User: The target is the Death on curing protein (Doc toxin) from Cyanophyceae.

Target sequence: MSQVSWLESALSDIQRHIETLQKSAPDAVDEFAEVIIHAGNSLETFPKRYPVVRQNSVIRKMPVPFGKYGYCLYYVVSDDDVLILQVMHGRESSPY

Starting nanobody, numbered sequentially along the chain: EVQLVESGGGLVQAGGSLRLSCVASGITYDFDRMAWYRQPPGNERDWVATIVDGITFYADSVKGRFTVSRDNAKNTLYLQMNSLEPEDTATYYCWDLKRKIWGQGTLVTVSS

Modelled complex:
């Protein structure tokens, strides 16, 4: 099983999305946190099941359904480690 | 049947600290997917903090002052509340995201 680690940038993204949800859909905050963390931690098994963002990239993109537009986790796999780099809302521009 | 019971509430002066506990009855319990909510007098229940698989998130109003922790050997979830302000006055509830169970609540009153 791979070890999953979250970069500070990814955790900061989650907190930013939580702040947005507190204003627009406060009842969804704890479910959002659960869904996102569970999705990222699921990469401990078969972490290469999601595609790289483009040919010759090492960065992979995992879509996570939540709300109308969903979210995307951007991550890399190195040896047996998974590192989650960013968490972006589906309407945000890709950082990669 | 699992029941959640909060304790540790009370009257405290502004700037003080309290530690709330949430205890599950009857069985060994896993506090992996839990939240704290609070209901100020005359207001709706507000989200305070969430813990999922050891990762914690906090409402902006409590970040830096409140800390969630757990001790699964003692079947207990904690909320450490520091630098309390009168605006923190509320009934505090623990919530099990997995089982959809609310605790009974414990009242915290912060005087100026």
């Amino acid at each position: 099983m791979s070890q999953v680690s979250w970069l500070e940038s990814a955790l900061s993204d989650i907190q930013r999305h939580i702040e947005t949800l507190q204003k627009s859909a406060p009842d969804a905050v704890d479910e959002f946190a659960e869904v996102i963390i569970h999705a990222g931690n699921s990469l401990e098994t078969f972490p290469k099941r999601y595609p790289v963002v483009r040919q010759n990239s090492v960065i992979r993109k995992m879509p996570v359904p939540f709300g109308k537009y969903g979210y995307c986790l951007y991550y890399v796999v190195s040896d047996d480690d998974v590192l989650i780099l960013q968490v972006m809302h589906g309407r945000e521009s890709s950082p990669y | 049947e699992v029941q959640l019971v909060e304790s540790g509430g009370g009257l405290v002066q502004a700037g003080g600290s309290l530690r709330l506990s949430c205890v599950a009855s009857g069985i060994t319990y896993d506090f992996d997917r839990m939240a704290w909510y609070r209901q100020p007098p005359g207001n709706e229940r507000d989200w305070v903090a969430t813990i999922v698989d050891g990762i914690t998130f906090y409402a902006d109003s409590v970040k830096g002052r409140f800390t969630v922790s757990r001790d699964n050997a003692k079947n207990t979830l904690y909320l450490q509340m520091n630098s309390l302000e009168p605006e923190d006055t509320a009934t505090y509830y623990c919530w099990d995201l997995k089982r959809k169970i609310w605790g009974q609540g414990t009242l915290v009153t912060v005087s100026s």

Expert: All structures and binding effects discussed here are computed rather than measured.

User: What does Y58T, in CDR2, do?

Expert: It comes out behind the starting design in the prediction. The binder's Tyr58 hydrogen-bonds to the target's Gln15 through its backbone, and threonine keeps that bond, so the contacts do not explain the loss. The starting design remains the reference, the best so far.

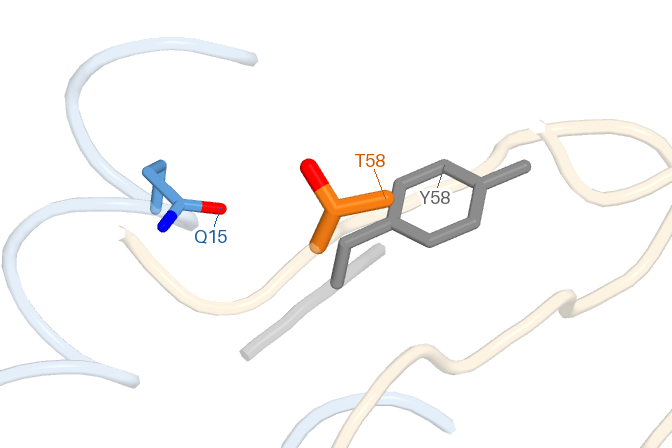
Y58T is shown with the target's Gln15, the old side chain in gray, the new one in orange and target residues in blue. Dashes in these pictures mark polar contacts in a single prediction; some don't hold up in repeat predictions, and the text doesn't count them.

User: And D53Y, in the same loop?

Expert: This replacement is predicted to impair binding severely. The binder's Asp53 only grazes the target's Ile37 and Asn41, and with tyrosine no reliable complex emerges. A large ring may be hard to accommodate there. The reference stands.

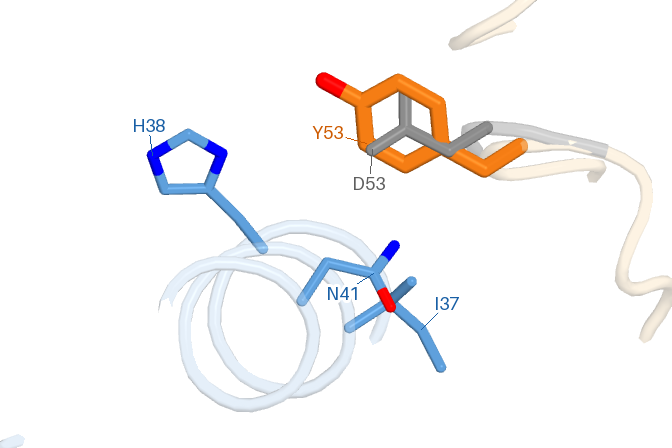
D53Y is shown with the target's Ile37, His38 and Asn41.

User: How about D53N?

Expert: It also falls far behind in the prediction and is dropped. Asparagine is about the size of aspartate but uncharged, yet the binder loses any well-defined placement. Bulk cannot account for this, and the faint original contacts with the target's Ile37 and Asn41 do not explain it either.

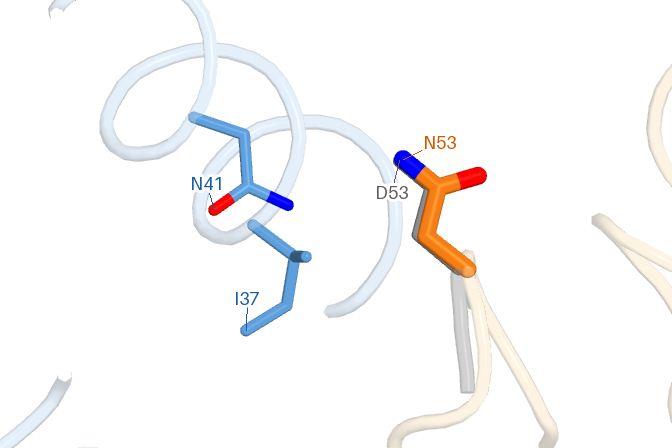
D53N, overlaid on the earlier design's pose, is shown with the target's Ile37 and Asn41.

User: What happens with A59S in CDR2, plus W95V and L97D in CDR3?

Expert: Together they are predicted to impair binding greatly, so none is kept. In the reference, Ala59 brushes the target's Gln22, Trp95 hydrogen-bonds to its Asp30, and Leu97 rests against its Asp30 and Glu34. The variant has no dependable pose. Valine cannot make the tryptophan's hydrogen bond, and aspartate brings negative charge to an acidic patch, but this step cannot separate their effects.

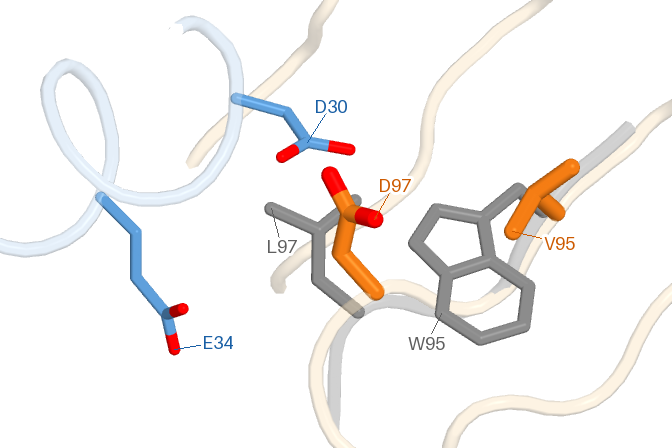
L97D and W95V, overlaid on the earlier design's pose, are shown with the target's Asp30 and Glu34.

User: And L97D alone?

Expert: It comes out far behind in the prediction and is discarded. Leucine's packing against the target's Asp30 and Glu34 gives way to an uncertain complex, plausibly because the new carboxylate repels both. This replacement is enough for a large loss, though that does not show the other two are harmless.

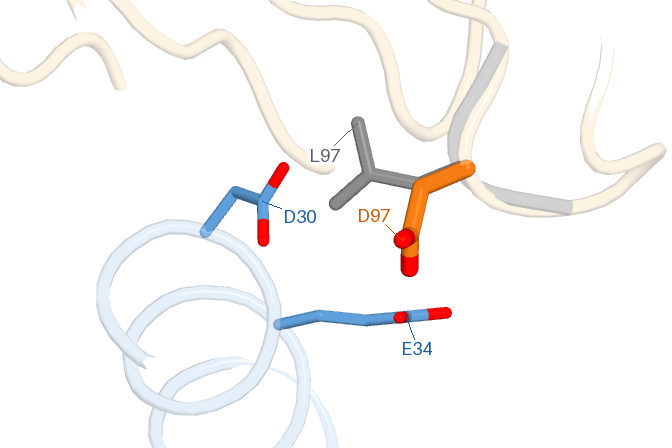
L97D, overlaid on the earlier design's pose, is shown with the target's Asp30 and Glu34.

User: What about L97R?

Expert: Arginine is predicted to improve binding. It keeps leucine's packing against the target's Asp30 and Glu34, extends it to Glu31, and forms salt bridges with Asp30 and Glu34. Those two lie about one helical turn apart, so a long, positively charged side chain can reach both, which probably explains the gain. The L97R design becomes the reference.

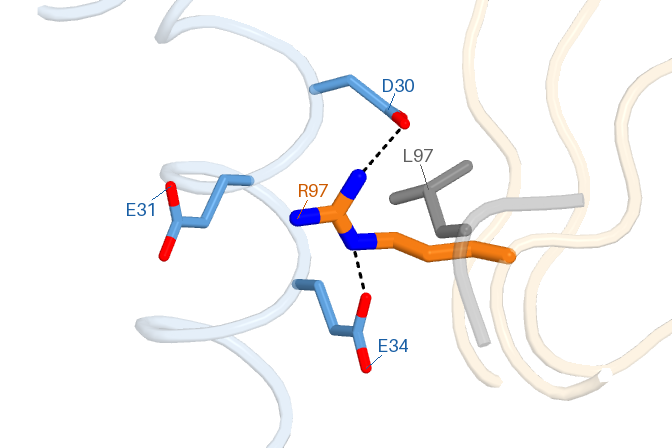
L97R is shown with the target's Asp30, Glu31 and Glu34.

User: How do D53Q, I55V and R97K fare together?

Expert: The prediction puts them behind the reference. The binder's Asp53 now hydrogen-bonds to the target's Asn41, and glutamine does too. Lysine preserves both salt bridges but loses contact with the target's Glu31. In CDR2, Ile55 lies against the target's Trp6, Leu11 and Ile37, whereas the shorter valine reaches only Ile37. Reduced packing may be the cost, but no single replacement can be blamed, and none is kept.

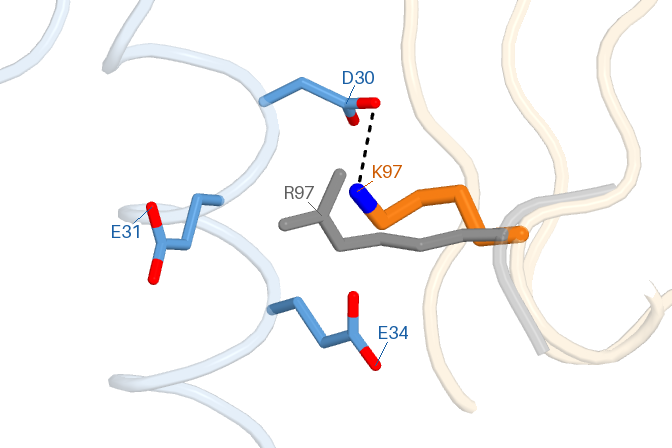
R97K is shown with the target's Asp30, Glu31 and Glu34.

User: What about T50S, Y58F and A59M, all in CDR2?

Expert: This set comes out ahead in the prediction. Serine keeps threonine's hydrogen bond to the target's Asp30, phenylalanine keeps the backbone bond to its Gln15, and methionine, like alanine, only skims its Gln22. The binder's Val52 gains contact with the target's Ala33, which may reflect a snugger fit. The credit belongs to the group, and all three join Arg97 in the new reference.

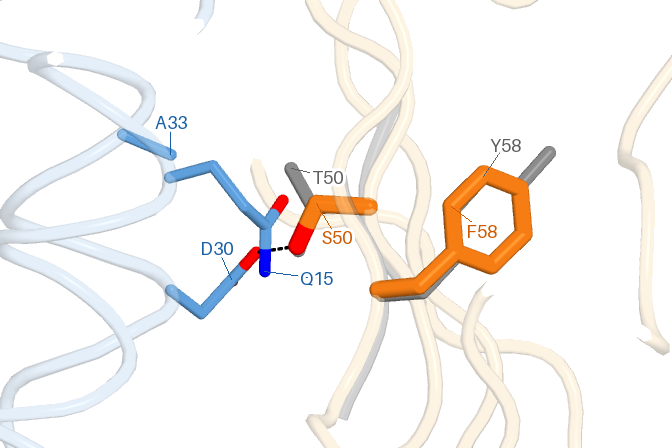
Y58F and T50S are shown with the target's Gln15, Asp30 and Ala33.

User: What does F57H do?

Expert: It is predicted to impair binding sharply. The binder's Phe57, in CDR2, sits against the target's Ile14, Ile18, Ala33 and Ile37, a nonpolar surface spanning two helices. With histidine there is no trustworthy pose. Its smaller, more polar ring probably suits that surface poorly, so Phe57 stays.

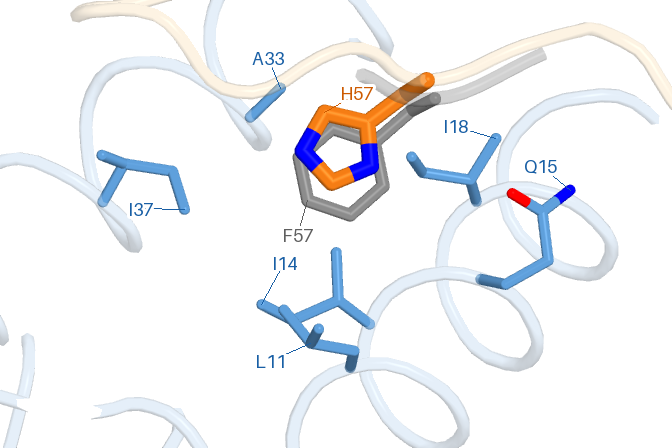
F57H is shown with the target's Leu11, Ile14, Gln15, Ile18, Ala33 and Ile37.

User: And D53N, F57W and W95T in one step?

Expert: They land far behind in the prediction, and the reference is unchanged. Its Asp53 hydrogen-bonds to the target's His38 and Asn41, its Phe57 covers the nonpolar patch, and its Trp95 makes only slight contact with the target's Asp30. The variant cannot be placed reliably. Tryptophan might crowd the patch, but D53N alone causes a large loss in the starting design, so this says little about the other two.

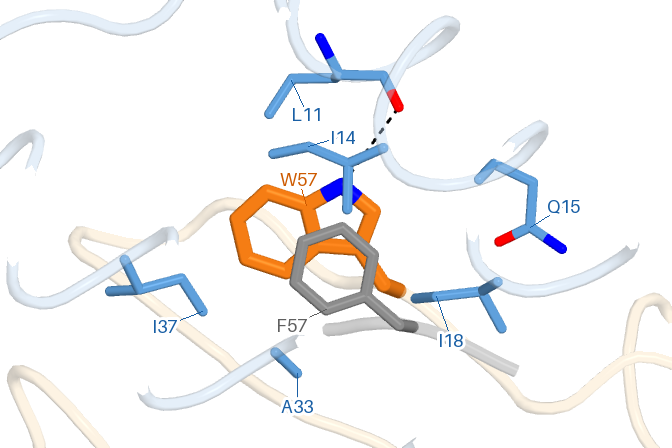
F57W is shown with the target's Leu11, Ile14, Gln15, Ile18, Ala33 and Ile37.

User: How does D53T compare?

Expert: It comes out about level in the prediction. Threonine keeps the hydrogen bond to the target's Asn41 and loses the one to His38, while the binder's Arg33 gains packing against the target's Glu34. A negative charge at position 53 therefore seems dispensable in this design, and why asparagine fares so much worse remains unclear. The reference keeps Asp53.

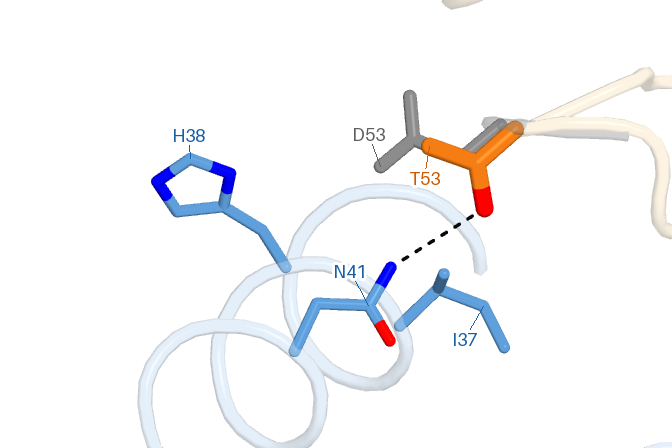
D53T is shown with the target's Ile37, His38 and Asn41.

User: What about R33Y, in CDR1?

Expert: Tyrosine is predicted to impair binding. The binder's Arg33 forms a salt bridge with the target's Glu34 and leans on its His38, whereas tyrosine only packs against Glu34. The binder's Trp95 regains a hydrogen bond to the target's Asp30, but that apparently does not make up for the lost charge pair. Arg33 is retained.

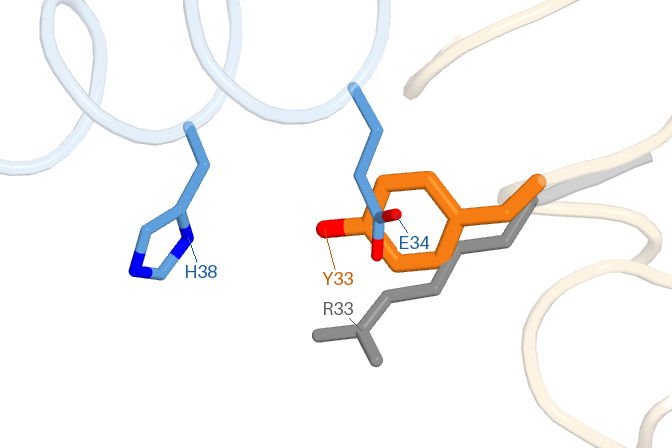
R33Y is shown with the target's Glu34 and His38.

User: And Y29F, also in CDR1?

Expert: The prediction places it ahead, making it the new reference. Neither tyrosine nor phenylalanine at this binder position has a persistent contact with the target, and the binder's Arg97 even loses its packing against the target's Glu31. The contacts do not explain the gain; removing the hydroxyl might affect how the loop settles.

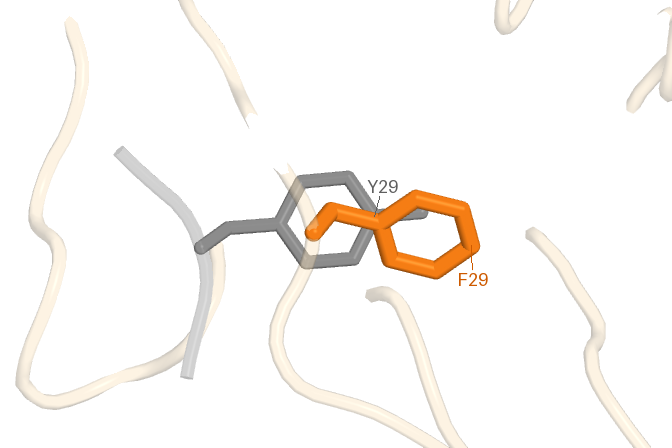
Y29F is shown with no target residue close enough to be drawn.

User: What does R97Y do?

Expert: It is predicted to impair binding heavily and is not carried forward. Arginine both packs and forms salt bridges with the target's Asp30 and Glu34, while the tyrosine variant finds no convincing pose. Lost charge is probably only part of the reason, since neutral leucine supports a complex in the starting design. The rigid ring may also fit badly.

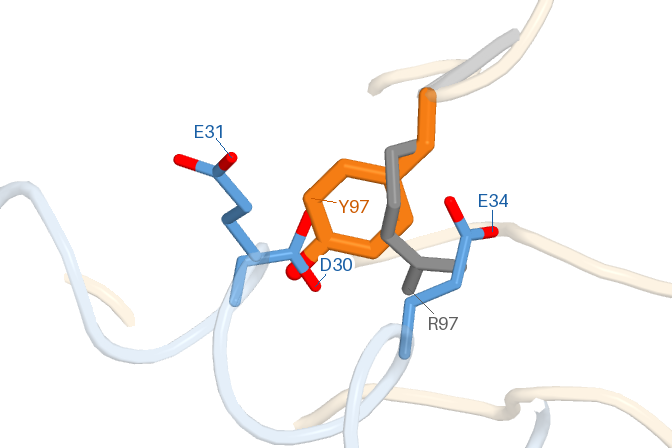
R97Y, overlaid on the earlier design's pose, is shown with the target's Asp30, Glu31 and Glu34.

User: How about D53L, F57K and M59V together?

Expert: This combination trails far behind in the prediction, leaving the reference as it is. There, Asp53 touches the target's Ile37 and hydrogen-bonds to its Asn41, Phe57 covers the nonpolar patch, and Met59 hardly meets the target's Gln22. The variant's placement is uncertain. Leucine's side chain cannot hydrogen-bond, and lysine would put a charge against nonpolar residues; either could matter, but neither is isolated.

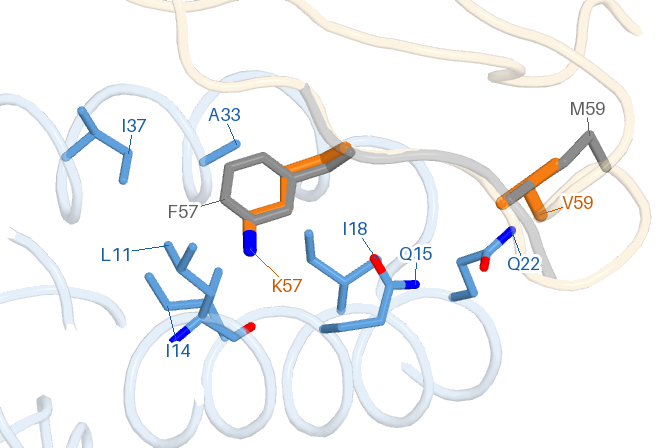
F57K and M59V, overlaid on the earlier design's pose, are shown with the target's Leu11, Ile14, Gln15, Ile18, Gln22, Ala33 and Ile37.

User: And V52I, in CDR2?

Expert: Isoleucine comes out far behind in the prediction, so Val52 stays. Both residues pack against the target's Ala33, Glu34 and Ile37. However, the binder's Asp53 loses contact with the target's Ile37, and its Ile55 with the target's Leu11, while its Arg97 regains the target's Glu31. The extra carbon may nudge CDR2 away from the surface, though these shifts are small for so large a loss.

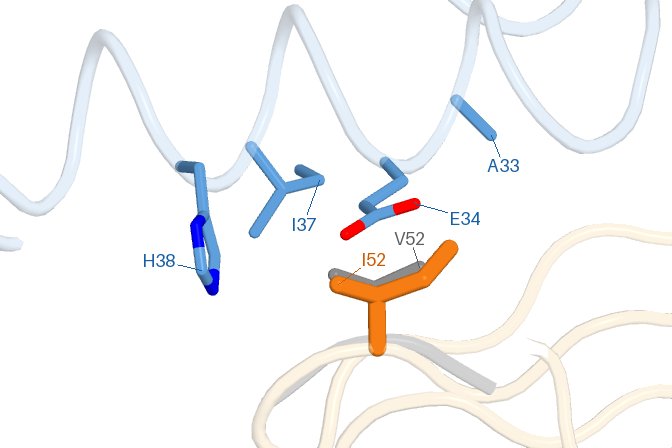
V52I is shown with the target's Ala33, Glu34, Ile37 and His38.

User: Which design is best overall, and what does this target want from a binder?

Expert: The best carries Y29F, T50S, Y58F, A59M and L97R. It comes out far ahead of the starting design in the prediction, with a confidently modelled interface.

Its sequence is: EVQLVESGGGLVQAGGSLRLSCVASGITFDFDRMAWYRQPPGNERDWVASIVDGITFFMDSVKGRFTVSRDNAKNTLYLQMNSLEPEDTATYYCWDRKRKIWGQGTLVTVSS

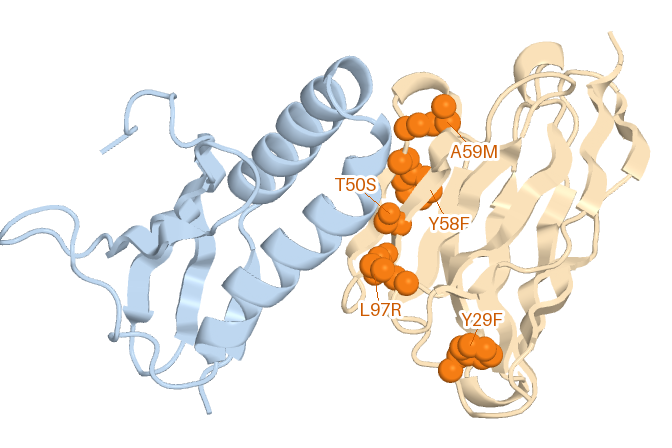
The whole final complex is shown with the target in pale blue, the binder in pale orange and side chains that differ from the start as orange spheres.

The predictions favor positive charge facing the target's acidic helix. The binder's Arg97 pairs with the target's Asp30 and Glu34, and its Arg33 with Glu34, while its Ser50 adds a hydrogen bond to Asp30. They disfavor aspartate at binder position 97 and tyrosine in place of either arginine.

They also favor closely fitting nonpolar side chains: Phe57 on the target's Ile14, Ile18, Ala33 and Ile37, Val52 on its Ala33, Glu34 and Ile37, and Ile55 on its Trp6, Leu11 and Ile37. Histidine at binder position 57 and isoleucine at 52 are to be avoided. At 53, aspartate or threonine works in the models, each bonding to the target's Asn41, whereas tyrosine and asparagine fare badly.

Phenylalanine is favored at binder position 29, and an aromatic residue over threonine at 58, for reasons the contacts do not reveal. The framework's Trp47 covers the target's Ile18, Gln22, Val29 and Asp30, and the binder's Asp60 remains near the like-charged Glu19 of the target. No step replaces either, so their effects on predicted binding remain open.